The starting design is an antibody Fv modelled against the FAD assembly factor SdhE from Alphaproteobacteria.

Target: MYIINNIGFFMKNEFQNKLIYRSWHRGTKELDLILGNFIENNISSMKEEEIKLYEELLASEDPEIYNWIVKLENSPNKSLDILIKKIRSYLQSNNIDVLN

Starting design: VH: QVQLQESGPGLVKPSETLSLTCTVSGGSISSRGYDWGWIRQPPGKGLEWIGSIVNGEFTLYNPSLKSRVTISVDTSKNQFSLKMNSMTAADTAVYYCARAGGYGEYGGYYYPIDPFDYWGQGTLVTVSS VL: QSALTQPPSVSGAPGQRVAISCTGSSANMRSGSYVHWYQQLPRTAPKLLIYGNDERPSGVPDRFSGSQSGTSASLVITGLQPEDEADYFCQSLDNRLDAQVFGTGTKVTVL

Predicted complex (target, then binder):
């Protein structure tokens, strides 16, 4: 099973495939672009503990996720906040702007 | 251009296994960016999604059916198949195969929208002793 | 698995406007969710009518339009025509269960 990203191919297990699917299928273009691009290009370099935190992030309500990532509100705990800052840094470095 | 055609038995006995095949022409089931799904419709009732092969890579199932459904692909024949165990009268329905695909664009980036844009004609499966 | 809720039927005279609601829960439809609509003529397969809330595929007349807000979506038919008499289904994704969910269906009758 393969992931195609901007750089190349990566073999994934069923759990990772479902995380990528959920990230692209939030159902709003803003979150799809934010989360889908982040996870597709970063999942291969994430440690098991980061992937678990990412799954926790996806279990949150979409308005909360949007507010944490785009509106810069604090998340409920420090570990999740570190992951959110990583997502923000990725978006800025890749010029992904969803505010229009 | 893409066409889908269901094939399989029209009659299944209670407790037995349904086996249906969808043959795809005018496109490849291995093509990136498409899902290949099974949807059913009991006579006079609504549509129920059974499951889909996502991007040719893995399968998602309706949780209410997951314990008795298997969807598989045969890329050499450009086909995908449905097996459903333990059939009952409540499973009598028209069974459709369908493709999902399609993207939106925003700020130079693409994101999946994935409506079911091509459907087979459907095949009636009756569960009767 | 819960279906999206639609009225069982709506009717209108030729030339009139009809609207079909599609209501979900926060799990299977929320503000900004992609909702698709399908038209099903008698004894035929469903046909994609509206996708991504409000987009029309090539060949679908502009008298069909869609919208989505909150946990509800709407399909509007203006200038109702006799050939619009059909069943209409909405569809979205339940992103907690990774499951496609169809609406209960609405029969449109042209009087």
């Amino acid at each position: 099973m393969y992931i195609i990203n901007n750089i190349g191919f990566f073999m994934k297990n069923e759990f990772q495939n479902k995380l990528i699917y959920r990230s692209w299928h939030r159902g709003t273009k803003e979150l799809d672009l934010i989360l889908g691009n982040f996870i597709e290009n970063n999942i291969s370099s994430m440690k098991e503990e980061e992937i678990k935190l990412y799954e926790e992030l996806l279990a949150s309500e979409d308005p909360e996720i949007y507010n944490w990532i785009v509106k810069l509100e604090n998340s409920p705990n420090k570990s999740l906040d570190i992951l959110i800052k990583k997502i923000r840094s990725y978006l800025q470095s890749n010029n992904i702007d969803v505010l229009n | 251009q893409v066409q889908l055609q269901e094939s399989g038995p029209g009659l299944v006995k209670p407790s037995e296994t349904l086996s249906l095949t969808c043959t795809v022409s005018g496109g490849s089931i291995s093509s990136r960016g498409y899902d290949w799904g099974w949807i059913r419709q009991p006579p006079g009732k609504g549509l129920e999604w059974i499951g889909s092969i996502v991007n040719g890579e893995f399968t998602l199932y309706n949780p209410s059916l997951k314990s008795r459904v298997t969807i598989s692909v045969d890329t050499s024949k450009n086909q995908f198949s449905l097996k459903m165990n333990s059939m009952t009268a409540a499973d009598t329905a028209v069974y459709y195969c369908a493709r999902a695909g399609g993207y939106g664009e925003y700020g130079g980036y693409y994101y999946p929208i994935d409506p079911f844009d091509y459907w087979g004609q459907g095949t009636l499966v009756t569960v009767s002793s | 698995q819960s279906a999206l809720t639609q009225p069982p039927s709506v009717s209108g005279a030729p030339g009139q406007r009809v609207a079909i609601s599609c209501t979900g829960s926060s799990a299977n439809m929320r503000s900004g969710s992609y909702v698709h609509w399908y038209q099903q003529l008698p004894r035929t397969a469903p046909k994609l009518l509206i996708y991504g809330n409000d987009e029309r595929p090539s060949g679908v007349p502009d008298r069909f339009s869609g919208s989505q807000s909150g946990t509800s979506a709407s399909l509007v038919i203006t200038g109702l025509q006799p050939e619009d008499e059909a069943d209409y289904f909405c569809q979205s994704l339940d992103n907690r269960l990774d499951a496609q969910v169809f609406g209960t269906g609405t029969k449109v009758t042209v009087l």

Every structure and outcome here is computed, and none has been checked by experiment. Numbering runs sequentially along each chain; residues marked heavy or light are the antibody's, and all others are the target's.

The Fv straddles a helix and the loop that follows it. CDR-H2 and CDR-L3 flank target Tyr21, CDR-L1 hydrogen-bonds to the backbone from Arg26 to Lys29, and CDR-H3 reaches across Trp24, His25 and Leu33 toward the C-terminal tail. This design is the first reference, the running best against which candidates are compared.

## Candidate 1

Heavy F58V + Y111E removes two rings: heavy Phe58 lies against Asn17 and Tyr21, and heavy Tyr111 against Lys29 and Leu33. The result is a far poorer predicted binder, with no reliable placement on the target. Lost nonpolar coverage is a plausible cause, though either mutation could be responsible.

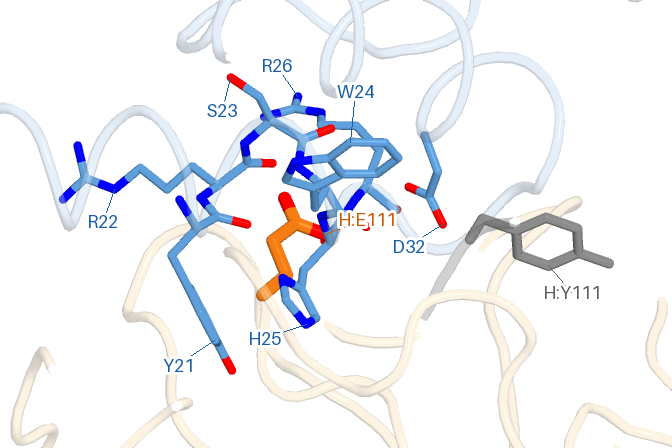
Heavy Y111E laid onto the reference pose near Trp24 and Asp32, with the old side chain gray, the new one orange and target residues blue. Each close-up shows one of several predicted models, with close polar atoms joined by dashes; some don't hold up in repeat predictions, and the text doesn't count them.

## Candidate 2

Light G32Q + S33D alters CDR-L1, where light Gly32 grazes Gly27 and Thr28 and light Ser33 pairs backbone to backbone with Gly27. It scores far below the reference, and its pose is uncertain. Such a close main-chain approach may leave little room for larger side chains.

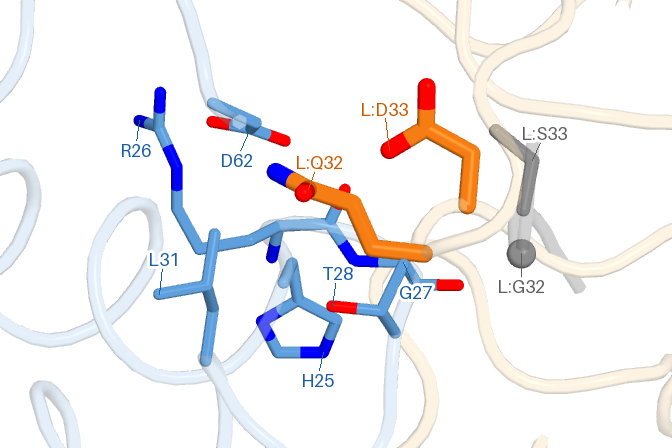
Light G32Q + S33D laid onto the reference pose beside Arg26, Gly27 and Thr28.

## Candidate 3

In heavy P112Y + light D98W, the proline being replaced rests on Trp24, and the aspartate touches Tyr21 and forms a salt bridge with Arg22. The pair is predicted to be very harmful. No dependable pose emerges, perhaps because bulky rings displace both a compact contact and a charge pair.

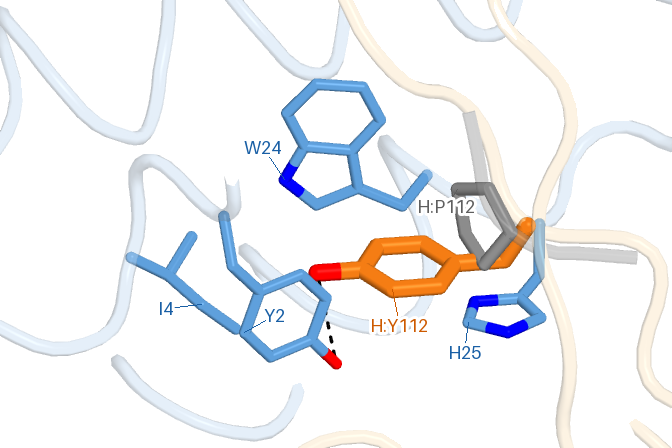
Heavy P112Y with target Trp24 and His25.

## Candidate 4

Heavy Y106I + light Y34S replaces two tyrosines. Heavy Tyr106 contacts Lys29, Leu33 and Val98, bonding to the Val98 backbone; light Tyr34 covers Gly27 and Thr28 and hydrogen-bonds to Gly27, Lys29 and Asp32. This candidate comes out behind in the prediction. Heavy Ile106 keeps Lys29 and Leu33 but loses Val98, while light Ser34 only brushes Gly27. Both side chains seem too short for the job.

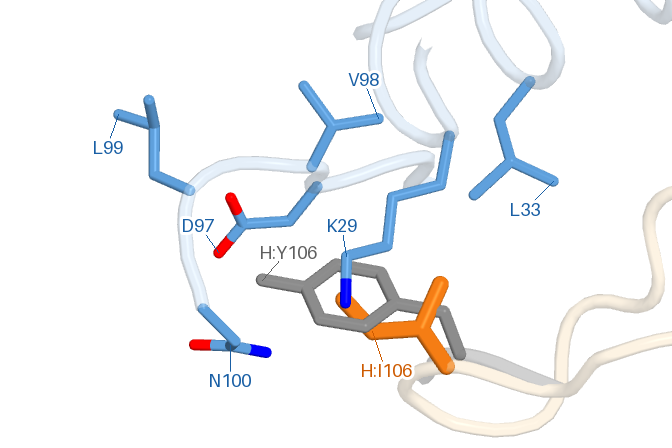
Heavy Y106I among Lys29, Leu33 and Val98.

## Candidate 5

Heavy Y106W + G107R changes the same heavy tyrosine, over Lys29, Leu33 and Val98, and a neighbouring glycine with no lasting contact. It is a better predicted binder and becomes the reference. Heavy Trp106 preserves the packing, though not the Val98 hydrogen bond. Heavy Arg107 forms a salt bridge with Asp97, and both it and heavy Tyr109 bond to that residue's backbone. A firmer hold on the tail probably explains the gain.

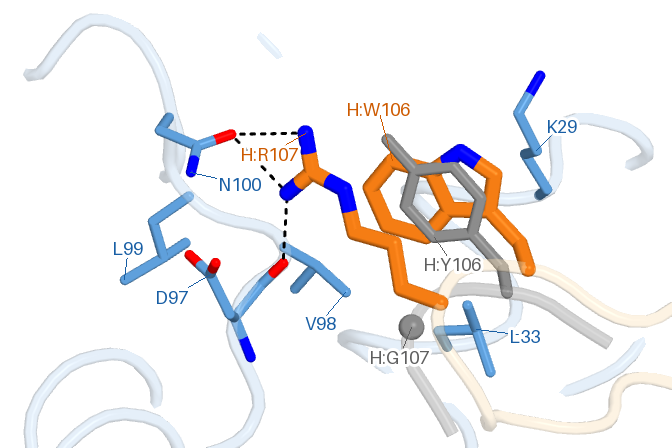
Heavy Y106W + G107R beside Lys29, Leu33, Asp97 and Val98.

## Candidate 6

Heavy V54E + light G32D puts acids in place of a valine touching Tyr21 and the glycine skimming Gly27 and Thr28. The prediction puts it far behind, without a credible pose. Carboxylates are costly to bury, and neither of these contacts offers a compensating charge.

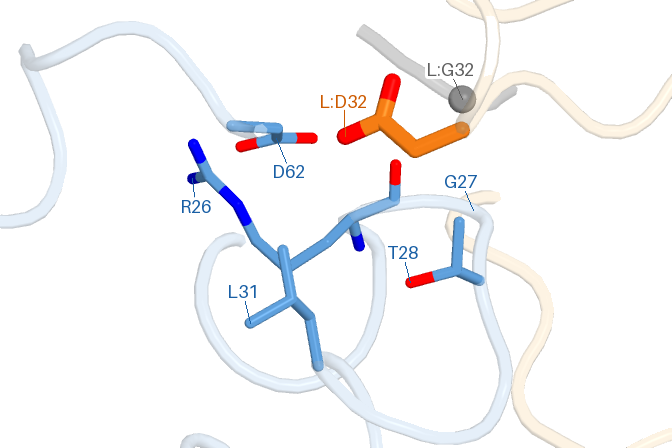
Light G32D laid onto the reference pose near Gly27, Thr28 and Asp62.

## Candidate 7

Next comes heavy N55L + L60I + Y110Q. Heavy Asn55 has no regular partner, heavy Leu60 contacts Lys18 and Tyr21, and heavy Tyr110 only grazes Trp24 and Leu33. The combination scores above the reference and replaces it.

The pose shifts: heavy Leu55 and Val54 meet Phe10, heavy Ile60 retains Tyr21, and heavy Gln110 lies against Ile3 and Ile7 with a backbone hydrogen bond to Asn5. Engaging the greasy N-terminal segment may outweigh the loosened hold of heavy Arg107 on Asp97.

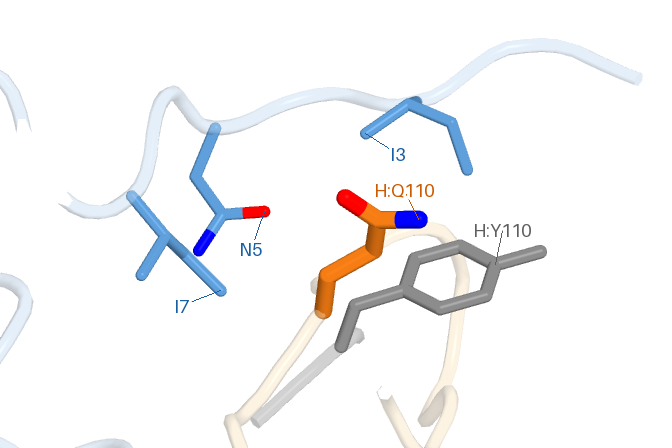
Heavy Y110Q with Ile3, Asn5 and Ile7.

## Candidate 8

Heavy R32P + F58E + R107S touches all three heavy CDRs. Heavy Arg32 bonds to the Gly8 backbone, heavy Phe58 covers Asn17, Lys18 and Tyr21, and heavy Arg107 sits lightly against Ile4 and Asp97. These mutations are expected to hurt badly, and the complex cannot be modelled with confidence. As in candidate 1, losing the heavy Phe58 ring is a suspect, but it is not tested alone.

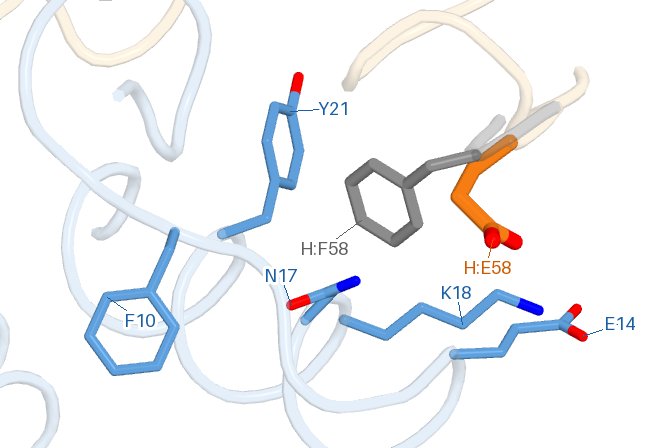
Heavy F58E near Asn17, Lys18 and Tyr21.

## Candidate 9

Heavy I60V + light R96Y trims an isoleucine on Tyr21 and replaces an arginine at the edge of Glu61. It scores far below the reference. Heavy Val60 still reaches Tyr21, light Tyr96 finds no stable partner, and the heavy Leu55–Phe10 and heavy Trp106–Ile96 contacts disappear. Losing a positive charge near Glu61 may matter, but the contacts hardly explain so large a drop.

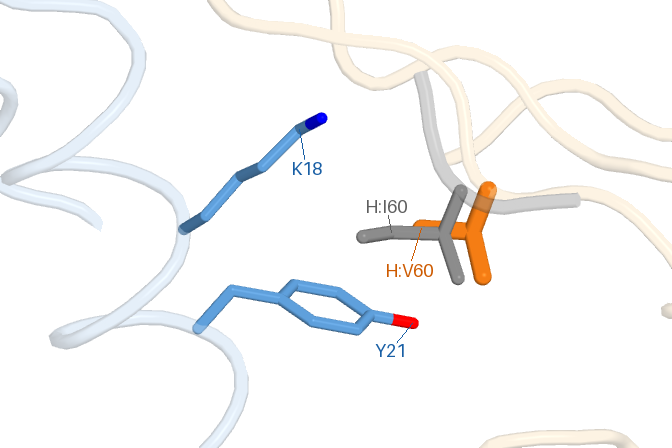
Heavy I60V beside Lys18 and Tyr21.

## Candidate 10

Heavy R107Y + G108N + Y109W rewrites the tip of CDR-H3. Heavy Arg107 brushes Ile4 and Asp97, heavy Gly108 makes a main-chain bond with Ile4, and heavy Tyr109 contacts Ile4, Asn5, Asn37 and Ile96 while bonding to the Asn94 backbone. This is a much poorer predicted binder, with no convincing pose. Added bulk and the loss of glycine's flexibility may distort the loop.

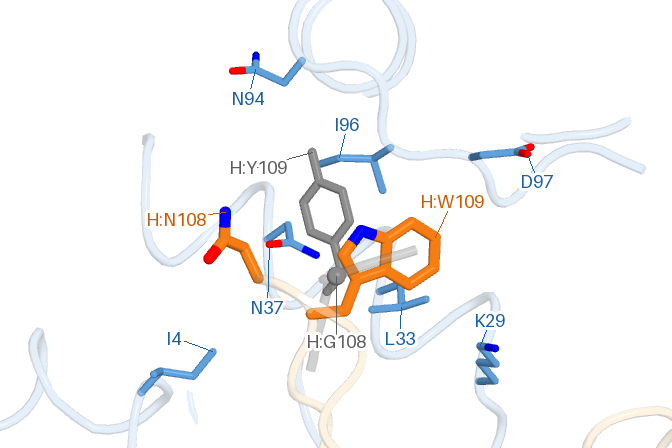
Heavy G108N + Y109W near Ile4, Asn37, Asn94 and Ile96.

## Candidate 11

Heavy Y109R + light N95S replaces that tyrosine, between the N-terminal segment and the tail, and an asparagine hydrogen-bonded to Asp62 and the Arg26 backbone. It comes out ahead in the prediction and is carried forward as the reference.

Heavy Arg109 keeps the Asn94 bond and Ile96 contact, and light Ser95 still touches Arg26 and bonds to Asp62. Heavy Arg107 regains the Asp97 backbone, and heavy Trp106 picks up Glu30. A flexible, positive side chain may suit the acidic tail better than a ring, although the serine could also contribute.

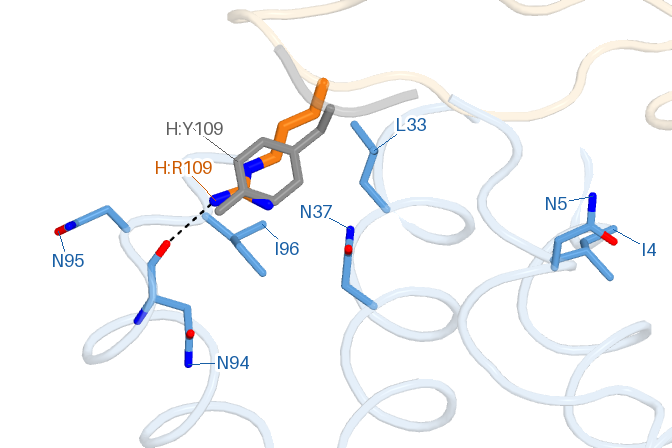
Heavy Y109R with Asn94, Asn95 and Ile96.

## Candidate 12

In heavy D114S + light S33P, the original aspartate hydrogen-bonds to His25, and the serine now only skims Gly27 and Thr28. The pair is predicted to be harmful. Heavy Ser114 scarcely reaches His25, while light Pro33 remains peripheral. The pose moves, bringing light Met29 onto Thr28, Leu31 and Tyr66, which apparently does not repay the lost His25 bond and weakened CDR-H3 packing.

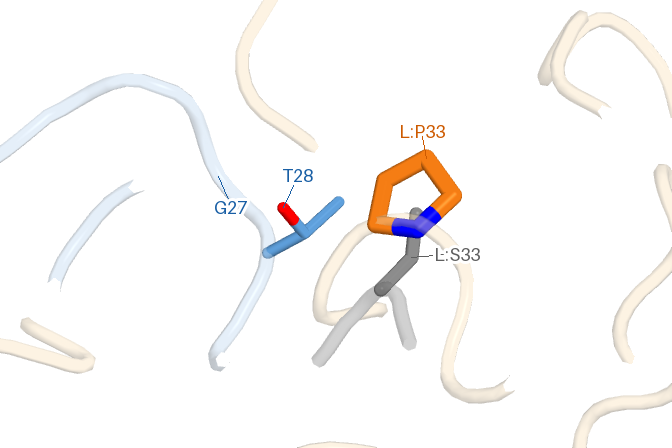
Light S33P beside Gly27 and Thr28.

## Candidate 13

Heavy P112F + light G32Y + light S95R enlarges three small residues. Heavy Pro112 rests on Trp24 and His25, light Gly32 pairs with the Lys29 backbone, and light Ser95 contacts Arg26 and bonds to Asp62. The candidate scores below the reference.

In a shifted pose, heavy Phe112 keeps only Trp24, light Tyr32 loses the backbone bond, and heavy Phe58 leaves Tyr21. Light Arg95 forms a salt bridge with Asp62, but repulsion from nearby Arg26 probably offsets it.

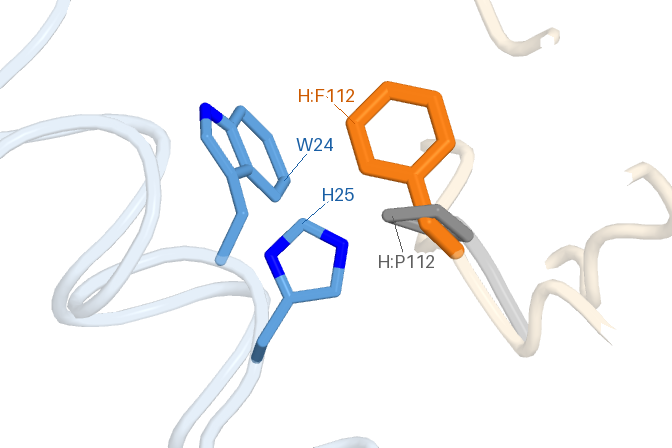
Heavy P112F with Trp24 and His25.

## Candidate 14

Heavy D114P + light L93F changes two neighbours of His25: the aspartate that bonds to it and a leucine that touches it and Gly27. This is expected to hurt greatly. Heavy Pro114 contacts His25 without a hydrogen bond, light Phe93 trades Gly27 for Tyr21, and heavy Pro112 loses His25. Together with candidate 12, this suggests that the histidine wants its polar partner.

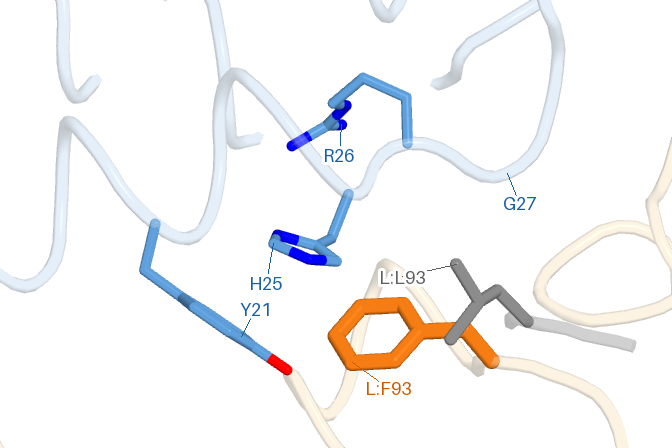
Light L93F among Tyr21, His25 and Gly27.

## Candidate 15

Heavy Y111W + light Y34T enlarges the ring on Trp24, Lys29 and Leu33 and removes the one on Gly27, Thr28 and Asp32, where light Tyr34 also makes hydrogen bonds. It falls far behind in the prediction, with no trustworthy pose. Threonine, like serine earlier, probably cannot span this loop, and tryptophan may crowd its site.

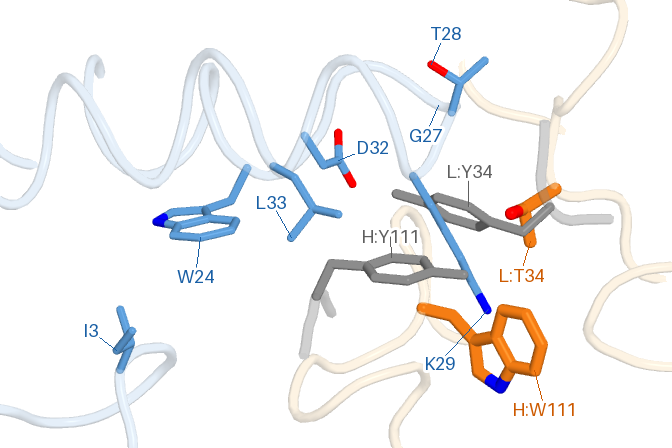
Heavy Y111W + light Y34T around Trp24, Gly27, Lys29, Asp32 and Leu33.

## The final design and what SdhE wants

Candidate 11 is the best overall, a far better predicted binder than the start, with a confidently modelled interface. It carries heavy N55L + L60I + Y106W + G107R + Y109R + Y110Q and light N95S.

Final design: VH: QVQLQESGPGLVKPSETLSLTCTVSGGSISSRGYDWGWIRQPPGKGLEWIGSIVLGEFTIYNPSLKSRVTISVDTSKNQFSLKMNSMTAADTAVYYCARAGGYGEWRGRQYPIDPFDYWGQGTLVTVSS VL: QSALTQPPSVSGAPGQRVAISCTGSSANMRSGSYVHWYQQLPRTAPKLLIYGNDERPSGVPDRFSGSQSGTSASLVITGLQPEDEADYFCQSLDSRLDAQVFGTGTKVTVL

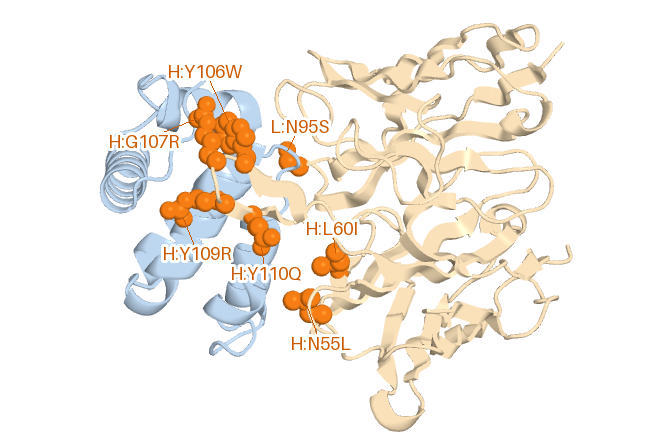
The final complex, with the target pale blue, the binder pale orange and side chains that differ from the start as orange spheres.

Mutations always came in groups, so individual preferences are inferences. The predictions favor a nonpolar cover for Tyr21 and nearby Phe9, supplied by heavy Val54, Leu55, Phe58 and Ile60. They favor aromatics over Lys29 and Leu33, as in heavy Trp106 and Tyr111, and arginines at heavy 107 and 109 for Asp97 and the tail backbone.

The central target loop appears to want a close fit: compact heavy Pro112 and light Leu93 against His25, heavy Asp114 bonding to it, light Gly32 at the Lys29 backbone, and light Tyr34 reaching from Gly27 to Asp32. Around the rim, light Asp98 pairs with Arg22, light Arg96 with Glu61, and small, neutral light Ser95 with Asp62.

The predictions argue against acids on the nonpolar patches, bulk at light 32 or heavy 112, shrinking the interface aromatics, and a new positive charge beside Arg26.